Engineer: The target is a galectin-8-like protein from rays (Batoidea), possibly a single domain: MSLNPVVNCTVAVPFNRQFPDALKADSMLVFCGRIPEDSTFFVINLQDGKDPKNIPFHFGARFEGGQDKIVYSNQQGADWAAMSEVCCDFGKRGSEFKLAFFIWNNCYQVCVNGKHSLIYDRAADMKIDTINIYGQVQINSVKVYDLRCA

The starting design is a 72-residue minibinder: SKHEENKEDLDLLNIALEIFISSDKLLKIAQDVLARTISKMIKELVVAVKNDKEARDKLNSIIAQFKAKLAQ

Here is the predicted structure of the unmutated complex.
């Protein structure tokens, strides 16, 4: 297969790492991992820096209340935008799962286990160079694909 | 194994297709990027799955869905 990642990284959570010039428009980010049986949440942030003033995309998985869901937003300085929410099946706890984030010029999209879950508006000038992962999740692999180089 | 490689590659293709099917919400440039990427992946996978019936059947289903979306 000729689609080769520009980032191919083994990961341990918590994870907070810069990838300069890799997280731009027309990128696909693929996360592979497992969700522990007792997990209540995990977070993936796409950030401007490791100690960010801005978090262009906040993705929060929630497993409380009998329904898996995603809460998502952005942060500029101290100010969070209104939190959005969508129901989303992450599959069986303890099994492998796969997340894909698409960064487009005007939005983000997320697929969970091959199913589209959300689209979120993006200001084109919001810089992203950092992937941050924390909470009760085992992410072991992050791959980033530059879809313009496909 | 070759079969496992085919499954992984088909997973990536299916993800791209899923987003493309949802593409009415995307700018034309992003739609074009997805269509080109999917077309390239299909061309390569047709060869790669030649001797793998399970993968070939899945790829044929993906091709049918892609063609249907393009016809819209």
């Amino acid at each position: 297969m000729s689609l080769n990642p520009v980032v191919n990284c083994t990961v341990a959570v918590p994870f907070n790492r810069q990838f300069p010039d890799a997280l731009k428009a027309d990128s696909m980010l693929v996360f592979c991992g497992r969700i522990p049986e007792d997990s209540t949440f995990f977070v993936i942030n796409l950030q401007d820096g490791k100690d960010p003033k801005n978090i262009p995309f906040h993705f929060g998985a929630r497993f409380e209340g009998g329904q898996d869901k995603i809460v998502y937003s952005n942060q500029q300085g101290a100010d969070w935008a209104a939190m959005s929410e969508v129901c989303c099946d992450f599959g069986k706890r303890g099994s492998e799962f796969k997340l894909a984030f698409f960064i487009w010029n005007n939005c983000y999209q997320v697929c969970v286990n091959g199913k589209h879950s959300l689209i979120y508006d993006r200001a084109a000038d919001m810089k992203i160079d950092t992937i941050n992962i924390y909470g009760q999740v085992q992410i072991n692999s992050v791959k980033v694909y530059d879809l313009r180089c496909a | 194994s070759k079969h496992e490689e085919n499954k992984e590659d088909l997973d990536l293709l299916n993800i791209a297709l899923e987003i493309f099917i949802s593409s009415d919400k995307l700018l034309k440039i992003a739609q074009d990027v997805l269509a080109r990427t999917i077309s390239k992946m299909i061309k390569e996978l047709v060869v790669a799955v030649k001797n793998d019936k399970e993968a070939r059947d899945k790829l044929n289903s993906i091709i049918a869905q892609f063609k249907a979306k393009l016809a819209q």

How does it sit?

Analyst: Every structure and effect here is computed, not measured. The binder's first helix lays Ile15 and Ile19 against target Phe102 and Cys111, while its Glu8 and Asp11 form salt bridges with target Lys98. A loop and the second helix cover target Trp104, and that helix also reaches both ends of the target chain.

Engineer: Would the binder swap Glu18→Lys help or hurt?

Analyst: Hurt badly, the prediction says. In the first helix, Glu18 lies against target Cys111, Lys115 and His116, hydrogen-bonding to the histidine's backbone. The variant cannot be placed reliably, perhaps because target Lys115 repels the new positive charge.

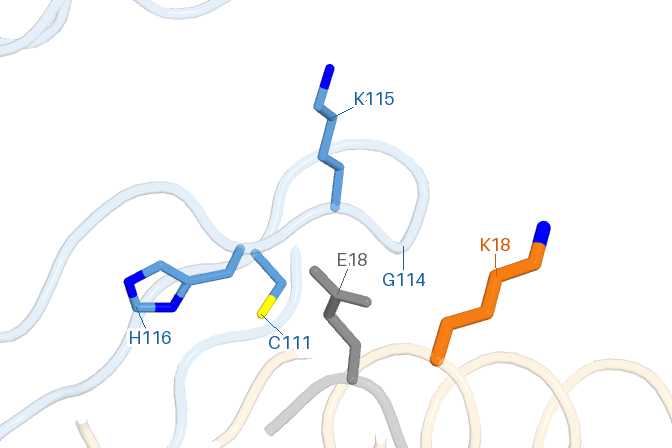
Glu18→Lys, with the old side chain gray, the new one orange, and target Cys111, Gly114, Lys115 and His116 blue. Here and below, any dashes link polar atoms that lie close in one sampled model; the text follows the consensus of the predictions, so the two can differ.

Engineer: True or false: with Leu27→Phe, the design no longer binds as well as the parent sequence, our best so far.

Analyst: True, it is predicted to bind less well. Either side chain at this loop position touches target Asn106, so the contacts don't explain the drop.

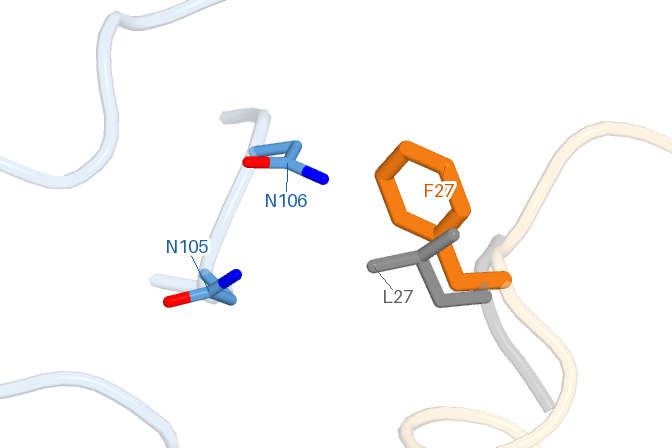
Leu27→Phe beside target Asn105 and Asn106.

Engineer: True or false: Ala30→Phe would boost affinity.

Analyst: False; predicted affinity falls sharply. Ala30, in the second helix, sits against target Trp104, and the variant has no dependable placement. There is probably no room for a ring.

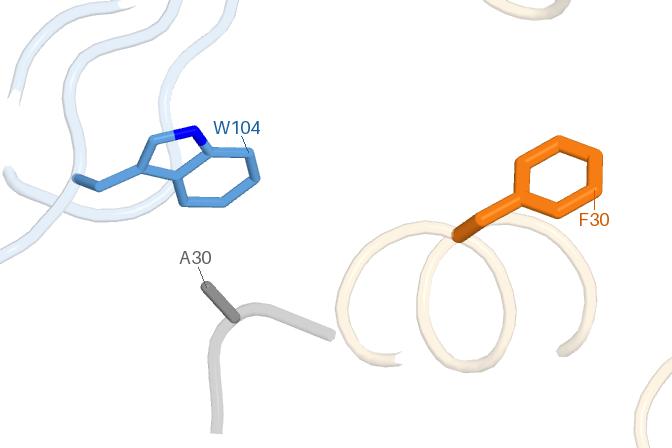
Ala30→Phe, overlaid on the parent's pose, beside target Trp104.

Engineer: Does Ile15→Lys with Leu26→Ile compromise binding?

Analyst: Yes, severely, as modelled. Ile15 nestles among target Ala100, Phe102 and Cys111, and the loop's Leu26 meets target Trp104. With both swaps, no clear binding arrangement emerges. A charge in a nonpolar patch is a likely cause, though neither swap is tested alone.

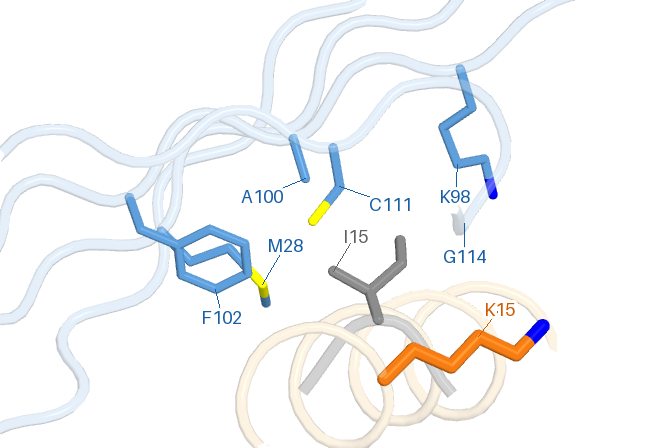
Ile15→Lys among target Ala100, Phe102 and Cys111.

Engineer: Would Ala30→Leu plus Glu44→Asp help or hurt?

Analyst: They hurt predicted binding greatly, leaving the binder's position uncertain. Leucine may crowd target Trp104, and the shorter aspartate may miss the hydrogen bond that Glu44, further along the second helix, makes to the backbone of target Ser2. Either could be responsible.

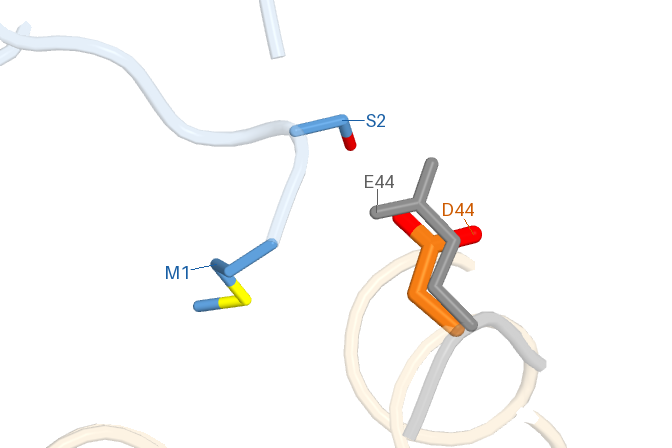
Glu44→Asp, overlaid on the parent's pose, near target Met1 and Ser2.

Engineer: True or false: Ile15→Asp leaves binding weaker than the parent's.

Analyst: True, far weaker in the prediction. Aspartate gives up isoleucine's nonpolar contacts and only grazes target Gly114. The binder shifts, its Asp11 losing target Lys98 and its Val33 losing target Leu147. This patch appears to reject either charge.

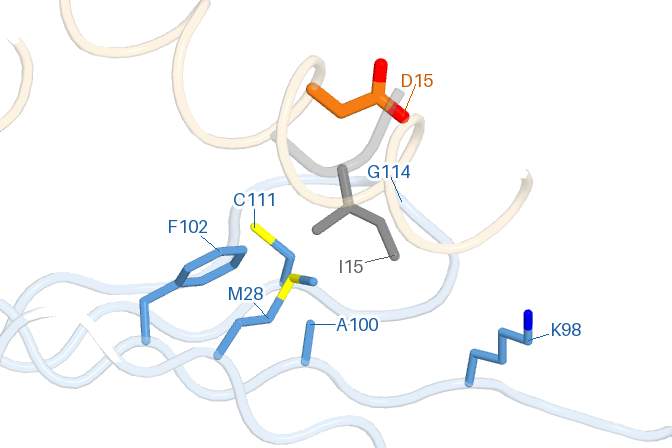
Ile15→Asp with target Ala100, Phe102, Cys111 and Gly114.

Engineer: True or false: Leu27→Tyr would raise affinity.

Analyst: False; computed affinity goes down. Tyrosine keeps target Asn106 and adds Cys107. Elsewhere, binder Glu18 gains target Gly114, while binder Ile15 loses target Cys111. Both aromatics trail leucine, suggesting that rings suit this loop position poorly.

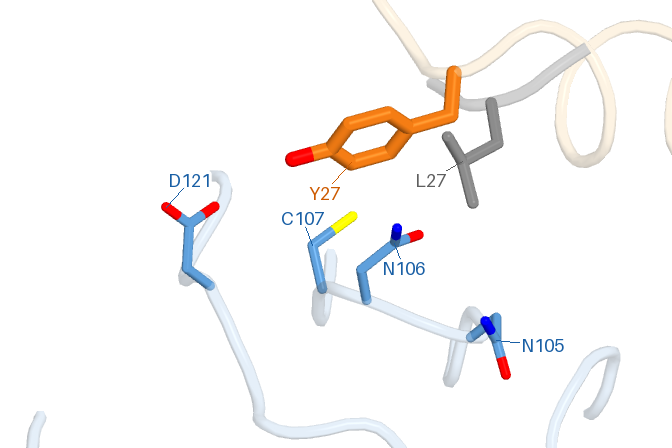
Leu27→Tyr near target Asn105, Asn106, Cys107 and Asp121.

Engineer: Does Ile19→Leu compromise binding?

Analyst: Yes, it is expected to. Leucine retains target Phe102 and Gln109 but trades Cys111 and His116 for Trp104, and binder Lys25 leaves target Ile119. The two side chains are isomers, so shape presumably matters here.

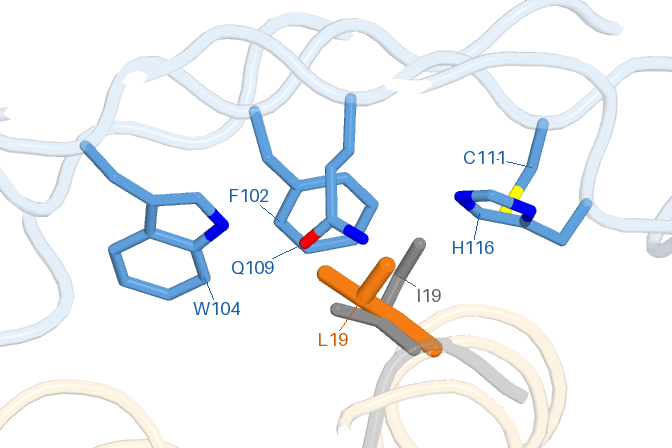
Ile19→Leu among target Phe102, Trp104, Gln109, Cys111 and His116.

Engineer: Would Asp9→Gln help or hurt?

Analyst: Help, by a large predicted margin. Asp9, in the first helix, scarcely reaches target Met1. Glutamine rests against target Met1 and Leu3 and hydrogen-bonds to Ser2 and the Leu3 backbone. Its longer, neutral side chain can donate hydrogen bonds as well as accept them, which may suit this chain end. Binder Glu8 also gains a salt bridge to target Lys143, and binder Leu12 reaches target Leu3. This variant becomes the parent sequence.

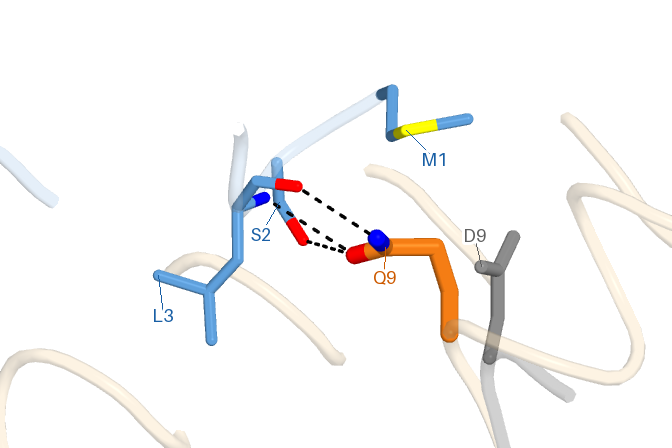
Asp9→Gln beside target Met1, Ser2 and Leu3.

Engineer: True or false: with Ser22→Asn, binding falls short of the new parent's.

Analyst: False; modelled binding is better now. Both residues touch target His116 from late in the first helix, but Asn22's backbone also hydrogen-bonds to target Gln109. That may outweigh binder Ile19 losing its contact with the same histidine. The swap is carried forward.

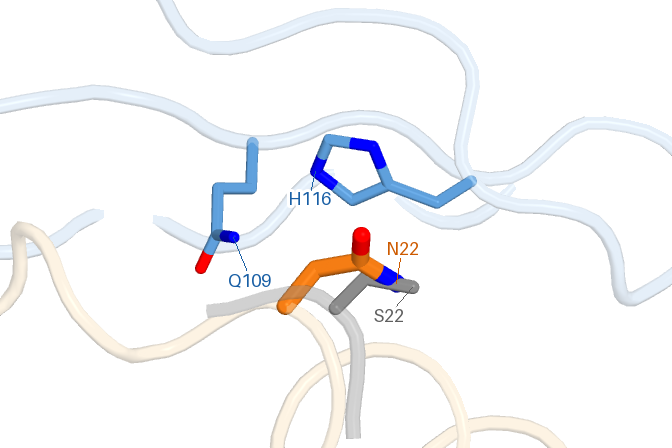
Ser22→Asn beside target Gln109 and His116.

Engineer: True or false: Glu18→Val with Ile19→Ala would boost affinity.

Analyst: True, predicted affinity goes up. Valine keeps target Lys115 and His116 and adds Gly114, giving up Cys111 and the hydrogen bond. Alanine also leaves target Cys111 but still touches Phe102, and its backbone bonds to target Gln109 as binder Asn22's bond disappears. Binder Val33 and Leu34 now reach target Trp104 and Phe102, respectively. Smaller side chains may let both helices settle closer, though the credit belongs to the pair. Both join the parent sequence.

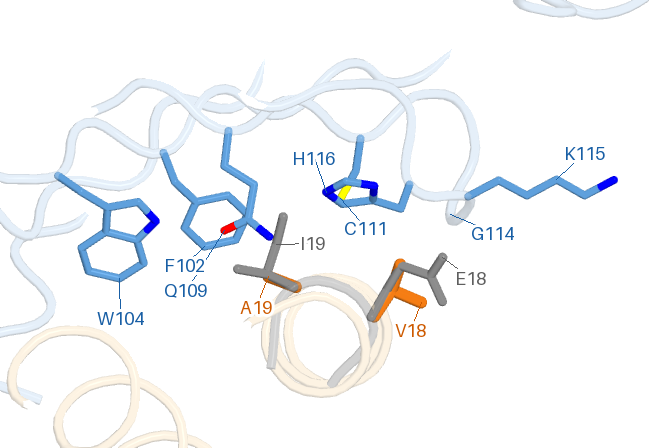
Glu18→Val and Ile19→Ala with target Phe102, Gln109, Gly114, Lys115 and His116.

Engineer: Does Leu12→Val with Thr37→Tyr compromise binding?

Analyst: No, the prediction roughly matches the parent sequence, which stays. In the first helix, valine keeps target Tyr145 but loses Leu3; in the second, tyrosine trades target Ala150 for Leu147. Binder Gln9 lets go of target Ser2 and Leu3, while binder Ile15 gains target Val30. The gains and losses may cancel.

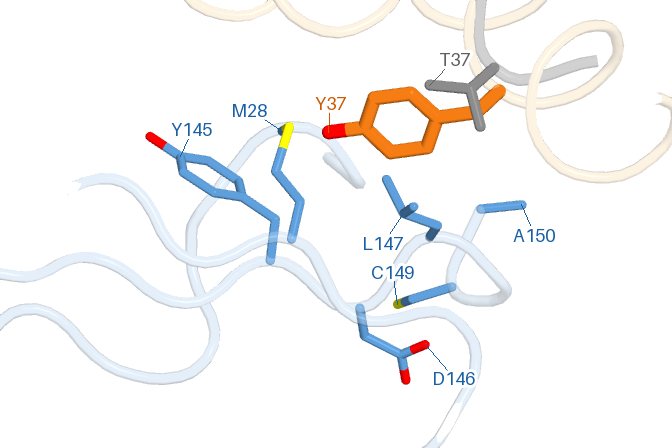
Thr37→Tyr near target Tyr145, Leu147 and Ala150.

Engineer: Would Gln9→Met plus Leu34→Trp help or hurt?

Analyst: Hurt, and the computed loss is large. Methionine still touches target Ser2 and Leu3 but lacks glutamine's hydrogen bond. In the second helix, tryptophan keeps target Phe102 and Trp104 and adds Leu147, while binder Ile15 loses target Ala100. The missing bond, the added bulk or both could be at fault.

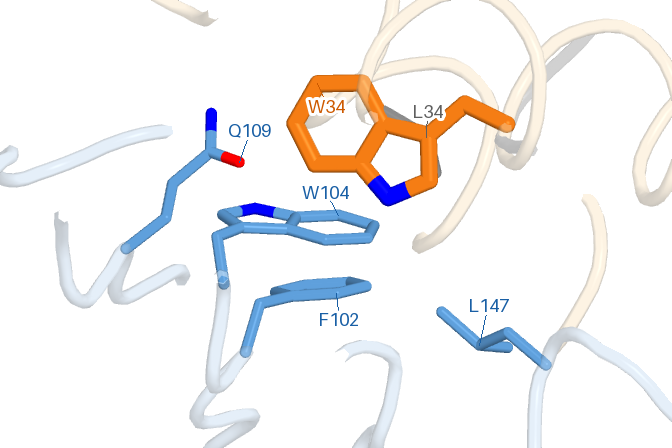
Leu34→Trp among target Phe102, Trp104, Gln109 and Leu147.

Engineer: True or false: with Asn14→Tyr, the design no longer binds as well.

Analyst: False; it is expected to bind about as well. Asn14, in the first helix, only brushes target Gly114. Tyrosine makes fuller contact there without evident benefit, so the parent sequence stands.

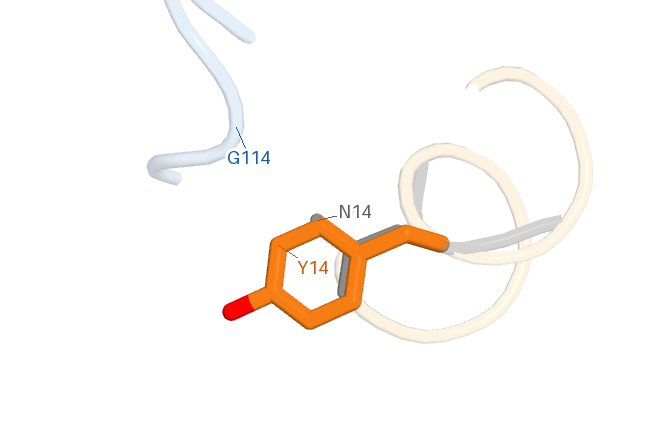
Asn14→Tyr beside target Gly114.

Engineer: True or false: Ala30→Thr would increase affinity.

Analyst: False; modelled affinity stays about level. Threonine, like alanine, rests on target Trp104. Binder Gln9, Val18 and Leu26 gain contacts, while binder Val33 and Leu34 lose their newer aromatic ones. A modest increase in size seems tolerable, but the parent sequence keeps alanine.

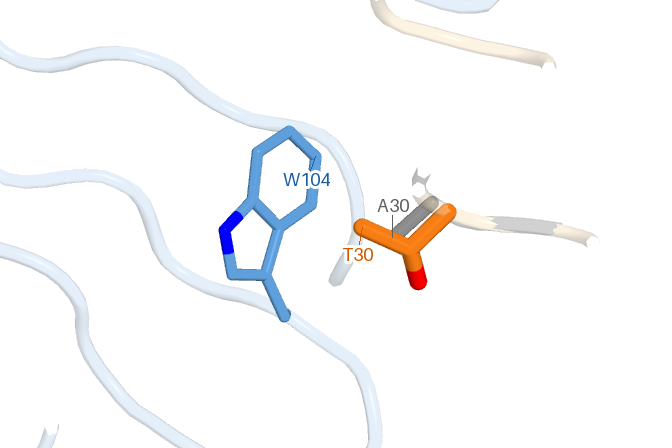
Ala30→Thr beside target Trp104.

Engineer: Does Ala19→Leu compromise binding?

Analyst: Yes, heavily, by the prediction. Leucine touches target Phe102, Gln109 and Cys111, and the backbone bond to target Gln109 passes back to binder Asn22. Binder Val18 loses target Gly114, and binder Leu34 loses target Phe102. Leucine now trails both isoleucine and alanine here, possibly because its shape disturbs neighboring packing.

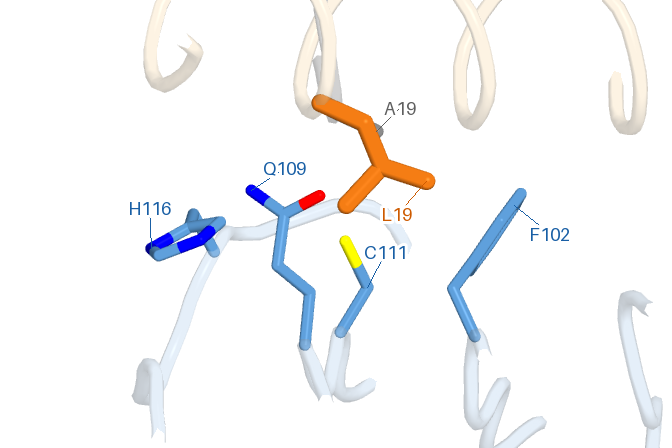
Ala19→Leu among target Phe102, Gln109, Cys111 and His116.

Engineer: Would Asn14→Glu help or hurt?

Analyst: Neither, really, in the prediction. Asparagine hardly meets target Gly114, and glutamate makes no lasting contact, so this position seems peripheral. The swap is not kept.

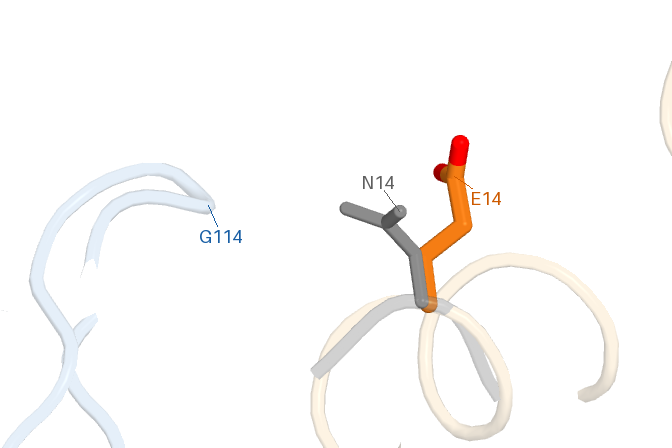
Asn14→Glu near target Gly114.

Engineer: Which design is best overall?

Analyst: The one carrying Asp9→Gln, Glu18→Val, Ile19→Ala and Ser22→Asn. Its interface is confidently modelled, and it is predicted to bind far better than the start. Its sequence is: SKHEENKEQLDLLNIALVAFINSDKLLKIAQDVLARTISKMIKELVVAVKNDKEARDKLNSIIAQFKAKLAQ

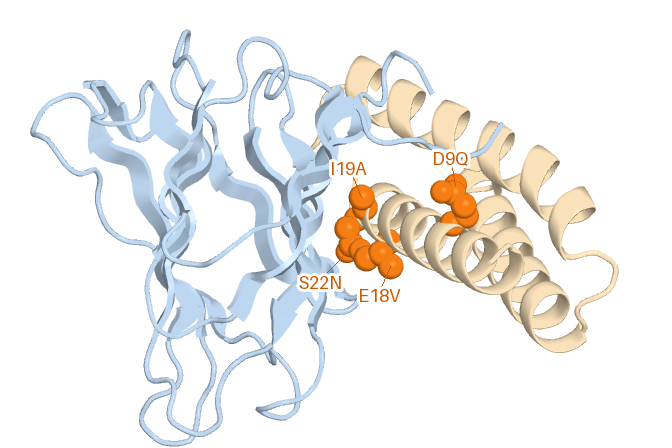
The final complex, with the target pale blue, the binder pale orange and side chains that differ from the start as orange spheres.

Engineer: So what does this target want from a binder?

Analyst: The predictions favor a nonpolar face over target Phe102 and Trp104, supplied by binder Ile15, Leu26 and Leu34, with something small, alanine or threonine, at binder position 30. Along the binder's first helix, they favor compact Val18 and Ala19 together, Asn22 against target His116, and especially Gln9, whose amide can hydrogen-bond to the target's N-terminal backbone. The binder's acidic Glu8 and Asp11 pair with target lysines, though neither is varied, and its position 14 looks permissive.

On the binder, the predictions argue against charge at 15, lysine at 18, leucine at 19, aromatic rings at 27 and bulk at 30, as well as Met9 combined with Trp34. A larger side chain can touch more of this target and still lower predicted affinity, so each swap is best judged together with what its neighbors gain or lose.